Researcher: An isoleucine just after a proline, near the start of a helix, marks this site on a toxin from an Acidobacteriota bacterium.

The target sequence is: MNVKGKLLTFVEVPIFVKRIEELGGLDLLTAIEDELIENPERGALIKGTNGARKARIADPRKRGGKSGGLRYIYTYFVAYDRIYLLYLYGKGEQSELTATQKKQLGEVIKEAKEMLRNKHKIKGD

The starting nanobody is: QVQLVESGGGLVQAGGSLRLSCAASGRTSSLNGMGWFRQAPGKEREFVAAIFWFFGNTYYADSVKGRFTISRDNAKNTVYLQMNSLKPEDTAVYYCAAASKYYFYDYPYFEGDYWGQGTQVTVSS

Predicted structure:
Amino acid sequence: MNVKGKLLTFVEVPIFVKRIEELGGLDLLTAIEDELIENPERGALIKGTNGARKARIADPRKRGGKSGGLRYIYTYFVAYDRIYLLYLYGKGEQSELTATQKKQLGEVIKEAKEMLRNKHKIKGD
Amino acid sequence: QVQLVESGGGLVQAGGSLRLSCAASGRTSSLNGMGWFRQAPGKEREFVAAIFWFFGNTYYADSVKGRFTISRDNAKNTVYLQMNSLKPEDTAVYYCAAASKYYFYDYPYFEGDYWGQGTQVTVSS
């Protein structure tokens, strides 16, 4: 079971941190992390991105129960027990990722995976 | 290789405005961000502003927030620094820098892989 006994590490990239501060602060971050701890694969895979996922979360500033509040973009590196939180936006800011944005996500994820691979290698042999 | 050429520097009175430009040429498809640094005589070079291709994110040094705006044109090979409400303390050589790596996913700061020759900005009191 993925949830049983598995320790996940969250890495928030700077743009995500900036957006969290703008949109809901620590309460929003905690809500995102809690739902990803429950199911790291809850977000739908985004084609052409090397494993980026998009998920929805309620907008804490809109207590009227409006659907389609906030979207967050993340990736889950199963082999490293890492979730990278990549972007956060409101429904009204953007509805669909552009081809350029998808390419950028793929490149960011490739570089993050390469960095993780290098950090987990023991040099010498 | 990438070459960076700054322009738009000059002499301006305090309270005035200038717009700096930085044109990138060469293998620009590998770039992920561009930014501006400045160096006054006898001081260390300091970060001013950056724009990343990743979702168009911008960052500013505290000393210039609200006064300076970094932007990128649709051609994506040129960035601009609009400098308003200039102060004598803004006097420096302004350098354009470009980055080929996504520094923002682990420890986010802008580090330039390529540098321009610099353009002088002088703000008289």
């Amino acid at each position: 079971m993925n949830v049983k006994g598995k320790l996940l590490t969250f890495v928030e990239v700077p743009i995500f941190v900036k957006r969290i501060e703008e949109l809901g602060g620590l309460d929003l971050l905690t809500a995102i992390e809690d739902e990803l701890i429950e199911n790291p694969e809850r977000g739908a895979l985004i084609k052409g991105t090397n494993g980026a996922r998009k998920a929805r979360i309620a907008d804490p500033r809109k207590r009227g129960g409006k659907s389609g509040g906030l979207r967050y973009i993340y990736t889950y590196f199963v082999a490293y027990d890492r979730i990278y939180l990549l972007y956060l936006y409101g429904k009204g800011e953007q509805s669909e990722l552009t081809a350029t944005q998808k390419k950028q996500l793929g490149e960011v994820i490739k570089e993050a995976k390469e960095m993780l691979r290098n950090k987990h290698k023991i040099k010498g042999d | 290789q990438v070459q960076l050429v700054e322009s738009g520097g000059g002499l301006v009175q305090a309270g005035g405005s200038l717009r700096l430009s930085c044109a990138a040429s060469g293998r620009t498809s590998s770039l992920n961000g561009m930014g501006w640094f400045r160096q006054a005589p006898g001081k260390e070079r300091e970060f001013v502003a950056a724009i990343f291709w990743f979702f168009g994110n911008t960052y500013y040094a505290d000393s210039v927030k609200g006064r300076f705006t970094i932007s990128r044109d649709n051609a994506k090979n040129t960035v601009y620094l609009q400098m308003n409400s200039l102060k004598p303390e803004d006097t420096a050589v302004y350098y354009c820098a470009a980055a080929s790596k996504y520094y923002f996913y682990d420890y986010p700061y802008f580090e330039g892989d390529y540098w321009g020759q610099g353009t002088q900005v002088t703000v008289s009191s």

How do they meet?

Modeller: Every structure and outcome here comes from structure prediction, with no binding measured. Numbering is sequential along each chain rather than by an antibody scheme. In the binder's CDR2, F54 lies against target I15 and the helix carrying Q104, L105 and V108, while binder F55 reaches target Y87 and L97. CDR3 covers target V13, P14, V108, E111 and M115. Each variant is made from the best design so far, the baseline, and compared with it. Mutations always refer to the binder.

Researcher: What does Y59→R + D106→E + P108→M do?

Modeller: It scores about level, so the baseline stays. Binder Y59 and P108 originally rest on target P14, and Y59 hydrogen-bonds to the backbone of target I15. The variant cannot be placed reliably, so what replaces those contacts is unclear.

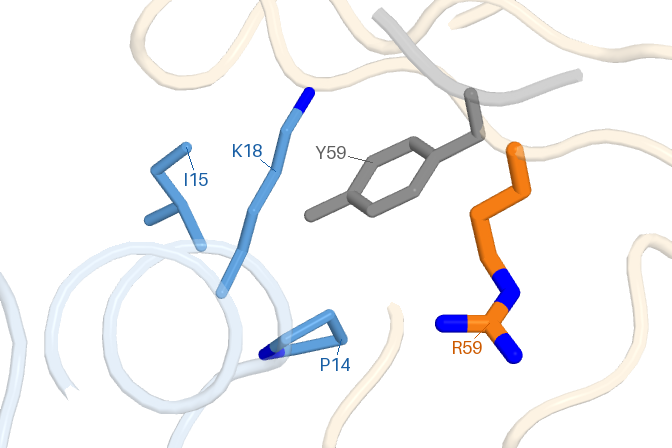
Y59→R near target P14, I15 and K18, with the old side chain gray, the new one orange and target residues blue. The close-ups each come from a single predicted structure, whose polar contacts are dashed; the text counts only contacts that most of the models share.

Researcher: And N57→A + Y105→L + P108→R?

Modeller: It outperforms in silico and becomes the baseline. A57 keeps the contact with target I15. The leucine trades tyrosine's contact with target M115 for V13, and the arginine gives up proline's contact with target P14. A backbone hydrogen bond forms from binder Y103 to target E111, while one from binder F55 to target Q104 disappears. Leucine may suit this hydrophobic surface, but no mutation is isolated.

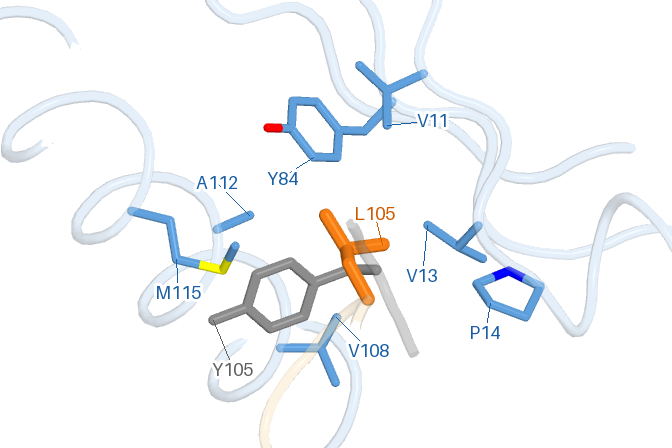
Y105→L among target V13, Y84, V108, A112 and M115.

Researcher: What about T58→H + Y102→W + Y103→L?

Modeller: Predicted binding is essentially unchanged, and the variant is set aside. Tryptophan covers the same stretch of target helix as tyrosine, though without the hydrogen bond to E107. H58 bonds to target K18 and L103 to target E111 through their backbones, which may explain why those side chains can vary.

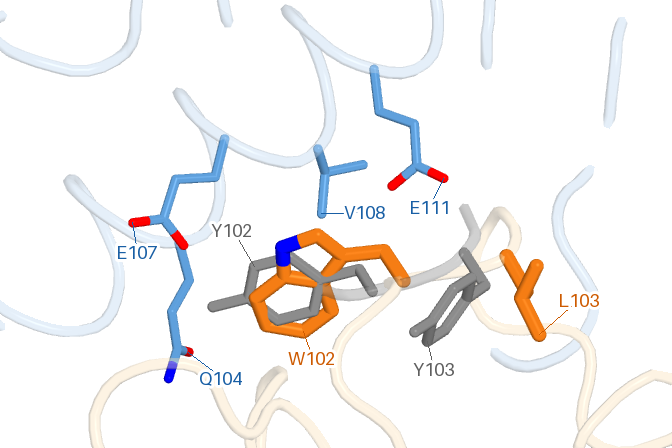
Y102→W + Y103→L beside target Q104, E107, V108 and E111.

Researcher: How does F54→L fare alone?

Modeller: It roughly ties with the baseline, which stands. Leucine keeps target Q104 and L105 and exchanges V108 for Q101. CDR3 gains packing on target I15, V108 and A112 but loses backbone hydrogen bonds to E111, so the changes may cancel.

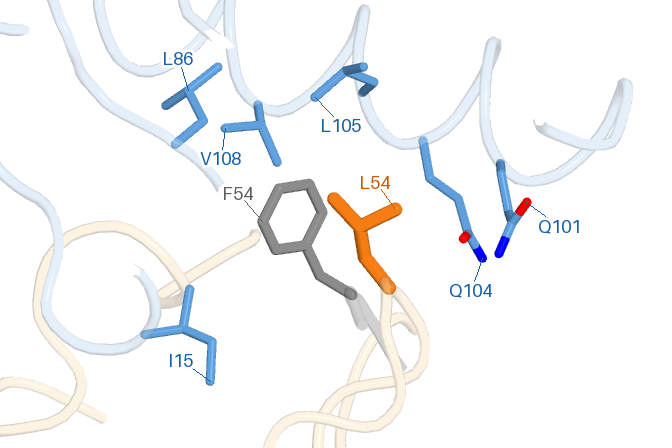
F54→L with target I15, Q101, Q104, L105 and V108.

Researcher: What happens with F55→V + Y102→F + L105→I?

Modeller: It is inferior by the score. The short valine retains target Y87 but no longer reaches L97, Q101 or L105. Position 102 loses its hydroxyl bond to target E107 and its backbone bond to E111. Isoleucine adds contacts with target Y84 and A112, apparently too little to compensate.

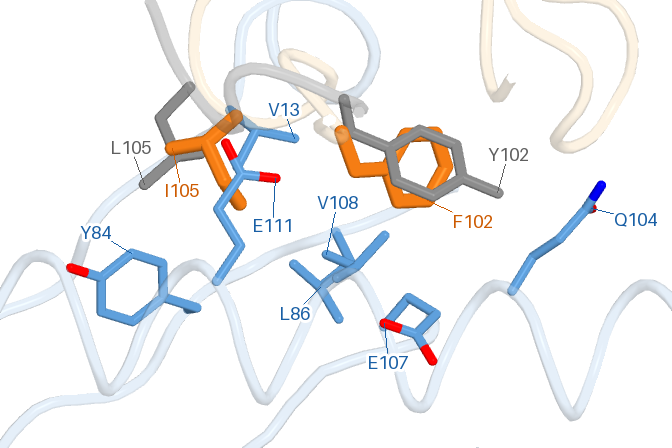
Y102→F + L105→I near target V13, Y84, E107, V108 and E111.

Researcher: And F52→Y + F54→L + Y102→N?

Modeller: Predicted binding is stronger, and all three carry forward. Asparagine covers less of the helix than tyrosine, but its amide suits a hydrogen bond to target E111. Y52 only grazes target V108. Elsewhere, binder F55 gains target I73, binder F104 gains target I15, and binder L105 gains target V108. Since F54→L alone is neutral, the gain probably involves the other mutations or the combination.

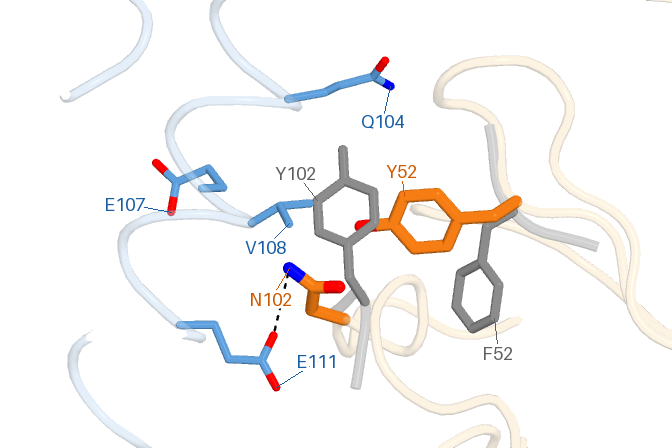
Y102→N + F52→Y with target Q104, E107, V108 and E111.

Researcher: What does L31→I + N32→F + G56→D give?

Modeller: A predicted loss. None of the original residues touches the target steadily. The new CDR1 phenylalanine meets target Q104 and E107, I31 brushes that glutamine, and D56 makes no lasting contact. Binder L54 loses target Q104, so CDR1 may be competing for it, though the cause cannot be assigned to one mutation.

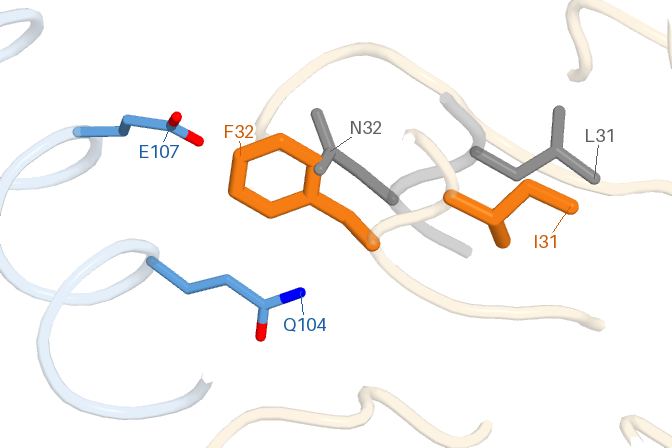
N32→F + L31→I beside target Q104 and E107.

Researcher: How about F55→Y + N102→D + Y109→F?

Modeller: It underperforms heavily in silico, with no dependable pose. In the baseline, F55 sits among target I73, Y87 and L97, where an added hydroxyl might be hard to accommodate. Aspartate would also put a negative charge beside target E111, asparagine's hydrogen-bond partner. Both explanations are inferences from the old contacts.

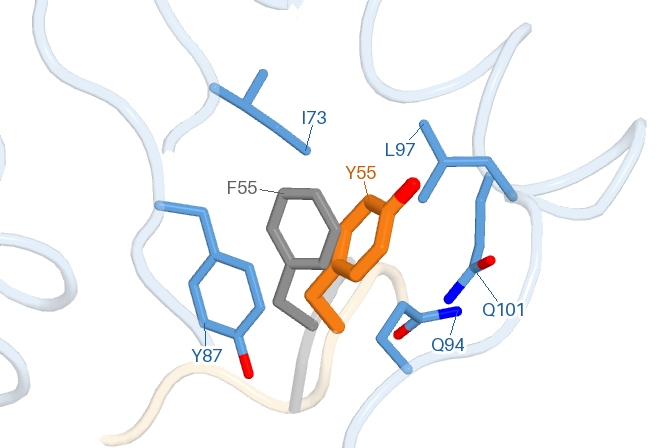
F55→Y, laid onto the earlier design's pose, among target I73, Y87, Q94, L97 and Q101.

Researcher: And Y52→H + Y59→V + N102→F?

Modeller: Predicted binding is far weaker, and the binder's placement is uncertain. Phenylalanine cannot reproduce asparagine's side-chain bond to target E111, and valine may fall short of target P14, where Y59 rests. Histidine's part is unclear.

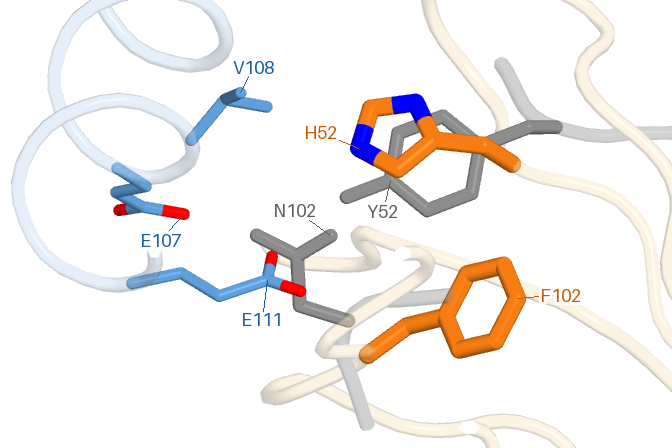
N102→F + Y52→H near target E107, V108 and E111.

Researcher: What does F104→I do by itself?

Modeller: It underperforms in silico. The phenylalanine ring spans target V13, I15 and V108, joining two segments of the site, whereas isoleucine holds only V108. Binder F55 also loses target L97. A new hydrogen bond from binder N32 to target Q104 does not appear to repay the lost packing.

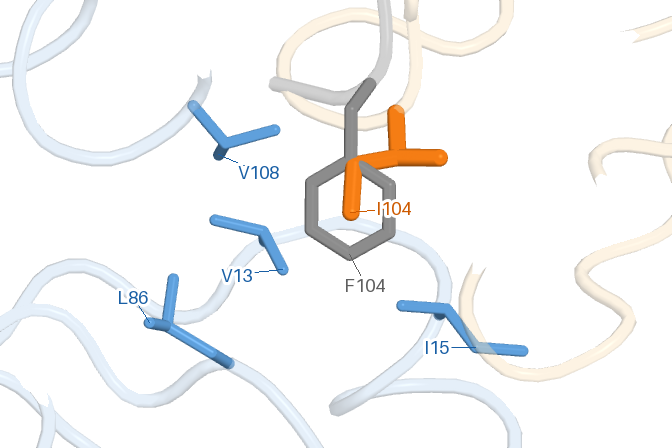
F104→I facing target V13, I15, L86 and V108.

Researcher: What about Y52→V + N102→R + F104→Y?

Modeller: Predicted binding is weaker. Arginine only skims target E111 despite their opposite charges, and asparagine's hydrogen bond is gone. Neither V52 nor Y104 keeps a steady contact. The hydrophobic patch under binder F104 may disfavor a hydroxyl, although the accompanying mutations cloud that reading.

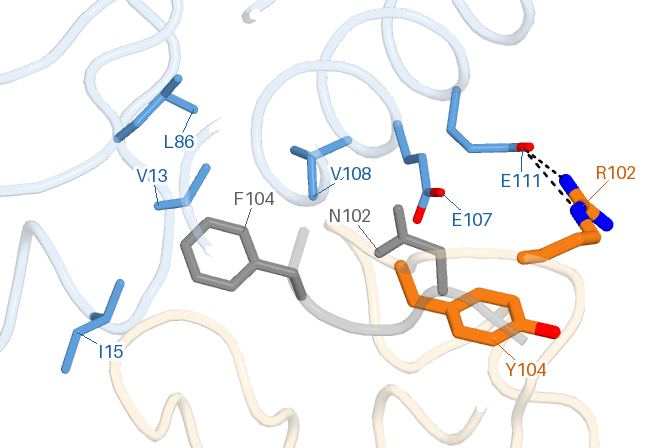
F104→Y + N102→R with target V13, I15, V108 and E111.

Researcher: And S100→T?

Modeller: The score hardly moves, and serine stays. Neither side chain at this CDR3 position engages the target consistently, so the extra methyl group probably has little to act on.

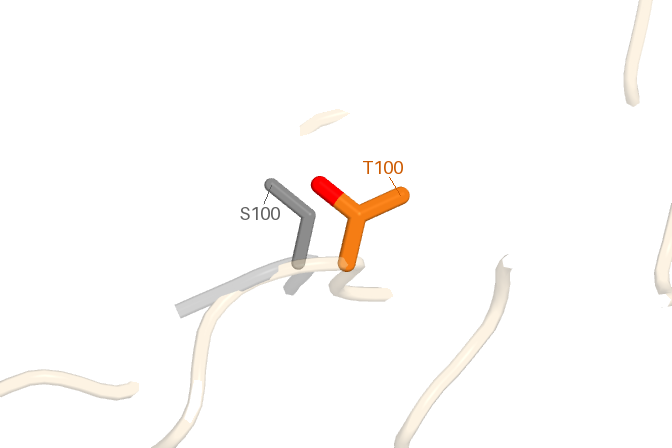
S100→T, with no target residue close enough to draw.

Researcher: How does F104→L compare?

Modeller: It is inferior by the score. Leucine keeps target I15 and V108 but misses V13. Binder N102 loses its packing against target E111, while binder Y107 picks up target P14. Together with the isoleucine result, this suggests that the site needs the ring's reach and shape as well as its hydrophobicity.

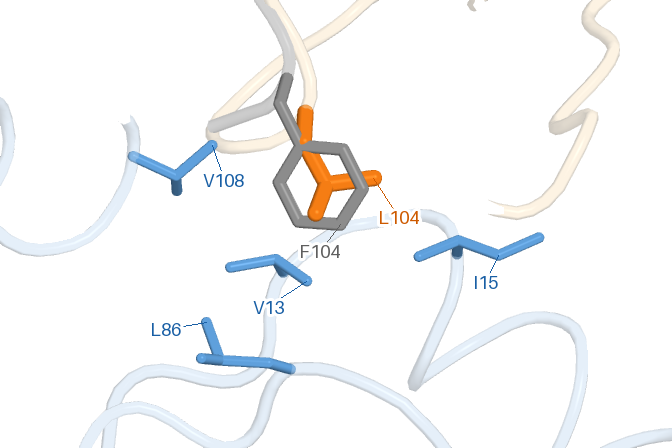
F104→L facing target V13, I15, L86 and V108.

Researcher: What comes of L54→R + L105→Y + Y109→W?

Modeller: A large predicted loss, without a trustworthy pose. Arginine would bring charge to where binder L54 meets target Q101, Q104 and L105. Tyrosine may fit less well than leucine against target Y84, V108 and A112, and tryptophan adds bulk near target M115. Any of these could contribute.

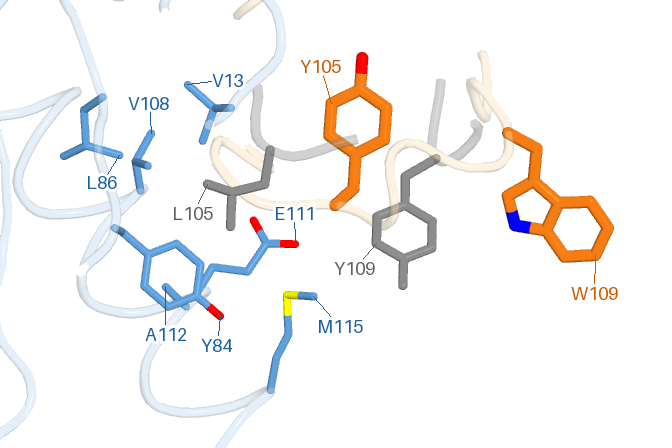
L105→Y + Y109→W, laid onto the earlier design's pose, near target Y84, V108, A112 and M115.

Researcher: And L54→Q + A57→L + L105→I?

Modeller: It is far inferior by the score, and no convincing arrangement emerges. Glutamine makes a packing position polar, leucine enlarges the small residue against target I15, and isoleucine changes the branching beside target Y84 and A112. Disrupted hydrophobic fit is plausible, but there are no reliable new contacts to confirm it.

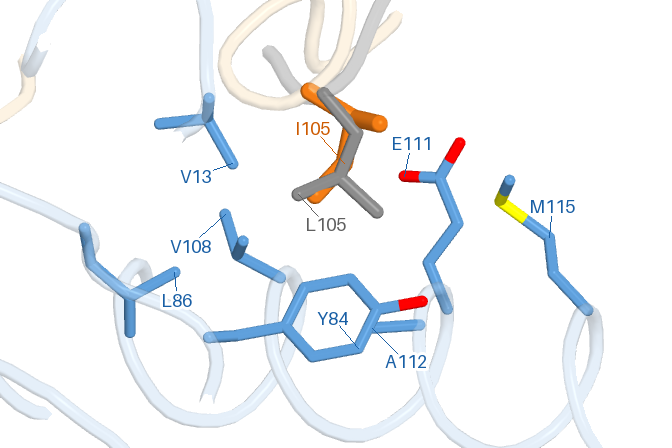
L105→I among target V13, Y84, V108, A112 and M115.

Researcher: What does G56→D + Y103→S + E111→K do?

Modeller: It is superior by the score and becomes the baseline. None of these binder positions has a steady target contact before or after, so direct contacts do not explain it. The pose shifts: binder Y52 settles on target P14 and I15, and the backbone of binder W53 bonds to target Q104. Binder N102 stops packing against target V108 and E111. The benefit may be indirect, through loop shape or charge.

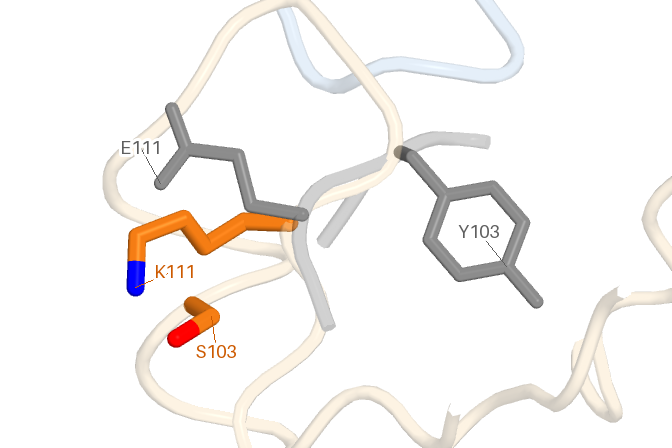
Y103→S + E111→K, with the old binder laid onto the new pose and no target residue close enough to draw.

Researcher: And N32→F alone?

Modeller: It brings a predicted gain and is kept. Asparagine merely brushes target V108, whereas the ring lies against both Q104 and V108, plausibly extending the hydrophobic cover of that helix. Binder F55 gains target Q94 and loses target L105. The same mutation appears in the weaker variant with L31→I + G56→D, so its value seems to depend on its neighbors or the pose.

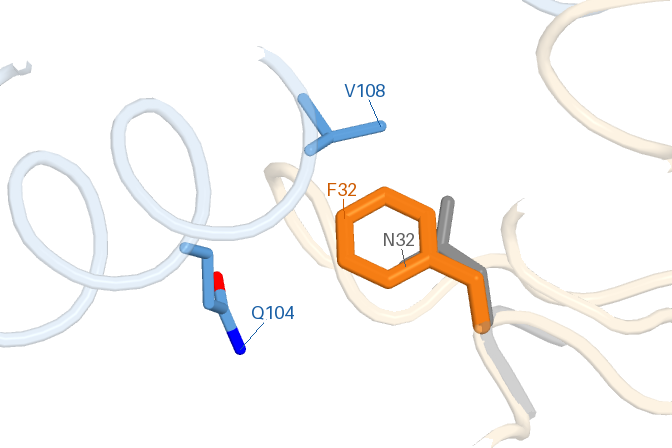
N32→F beside target Q104 and V108.

Researcher: Which design is best overall?

Modeller: This last one, which far outperforms the start in silico and has a confidently predicted interface. It carries N32→F + F52→Y + F54→L + G56→D + N57→A + Y102→N + Y103→S + Y105→L + P108→R + E111→K.

Its sequence is: QVQLVESGGGLVQAGGSLRLSCAASGRTSSLFGMGWFRQAPGKEREFVAAIYWLFDATYYADSVKGRFTISRDNAKNTVYLQMNSLKPEDTAVYYCAAASKNSFLDYRYFKGDYWGQGTQVTVSS

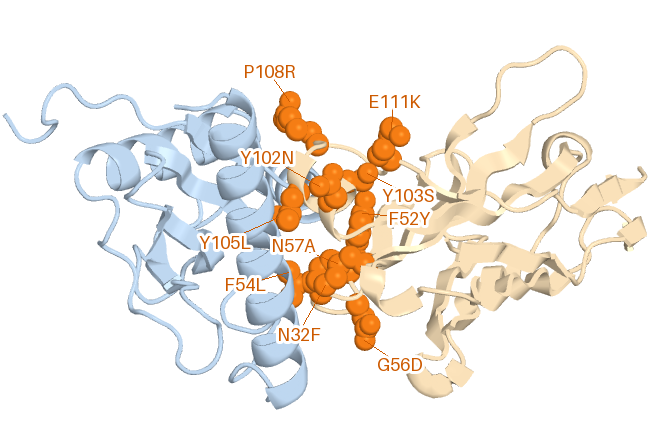
The whole final complex, with the target pale blue, the binder pale orange and side chains that differ from the start as orange spheres.

Researcher: What does this target want from a binder?

Modeller: The predictions favor hydrophobic cover from target V13 and I15 across to V108. Single mutations give the clearest evidence: phenylalanine at binder 104 bridges that patch, and in the final pose phenylalanine at 32 covers target Q104 and V108.

Combined mutations give more tentative support to binder F55 against target I73, Y87 and L97, binder L105 against target Y84, A112 and M115, and binder Y52 and a small A57 over target I15. Binder 54 accepts leucine or phenylalanine, and neutral, polar asparagine suits 102. At the rim, binder K101 and R108 form modelled salt bridges with target E107 and E12, though their contributions are not isolated.

The predictions disfavor aliphatic replacements for binder F104. With less certainty, they also argue against adding a hydroxyl at 55 or 104, shrinking 55, making 54 polar, or putting a charge at 102.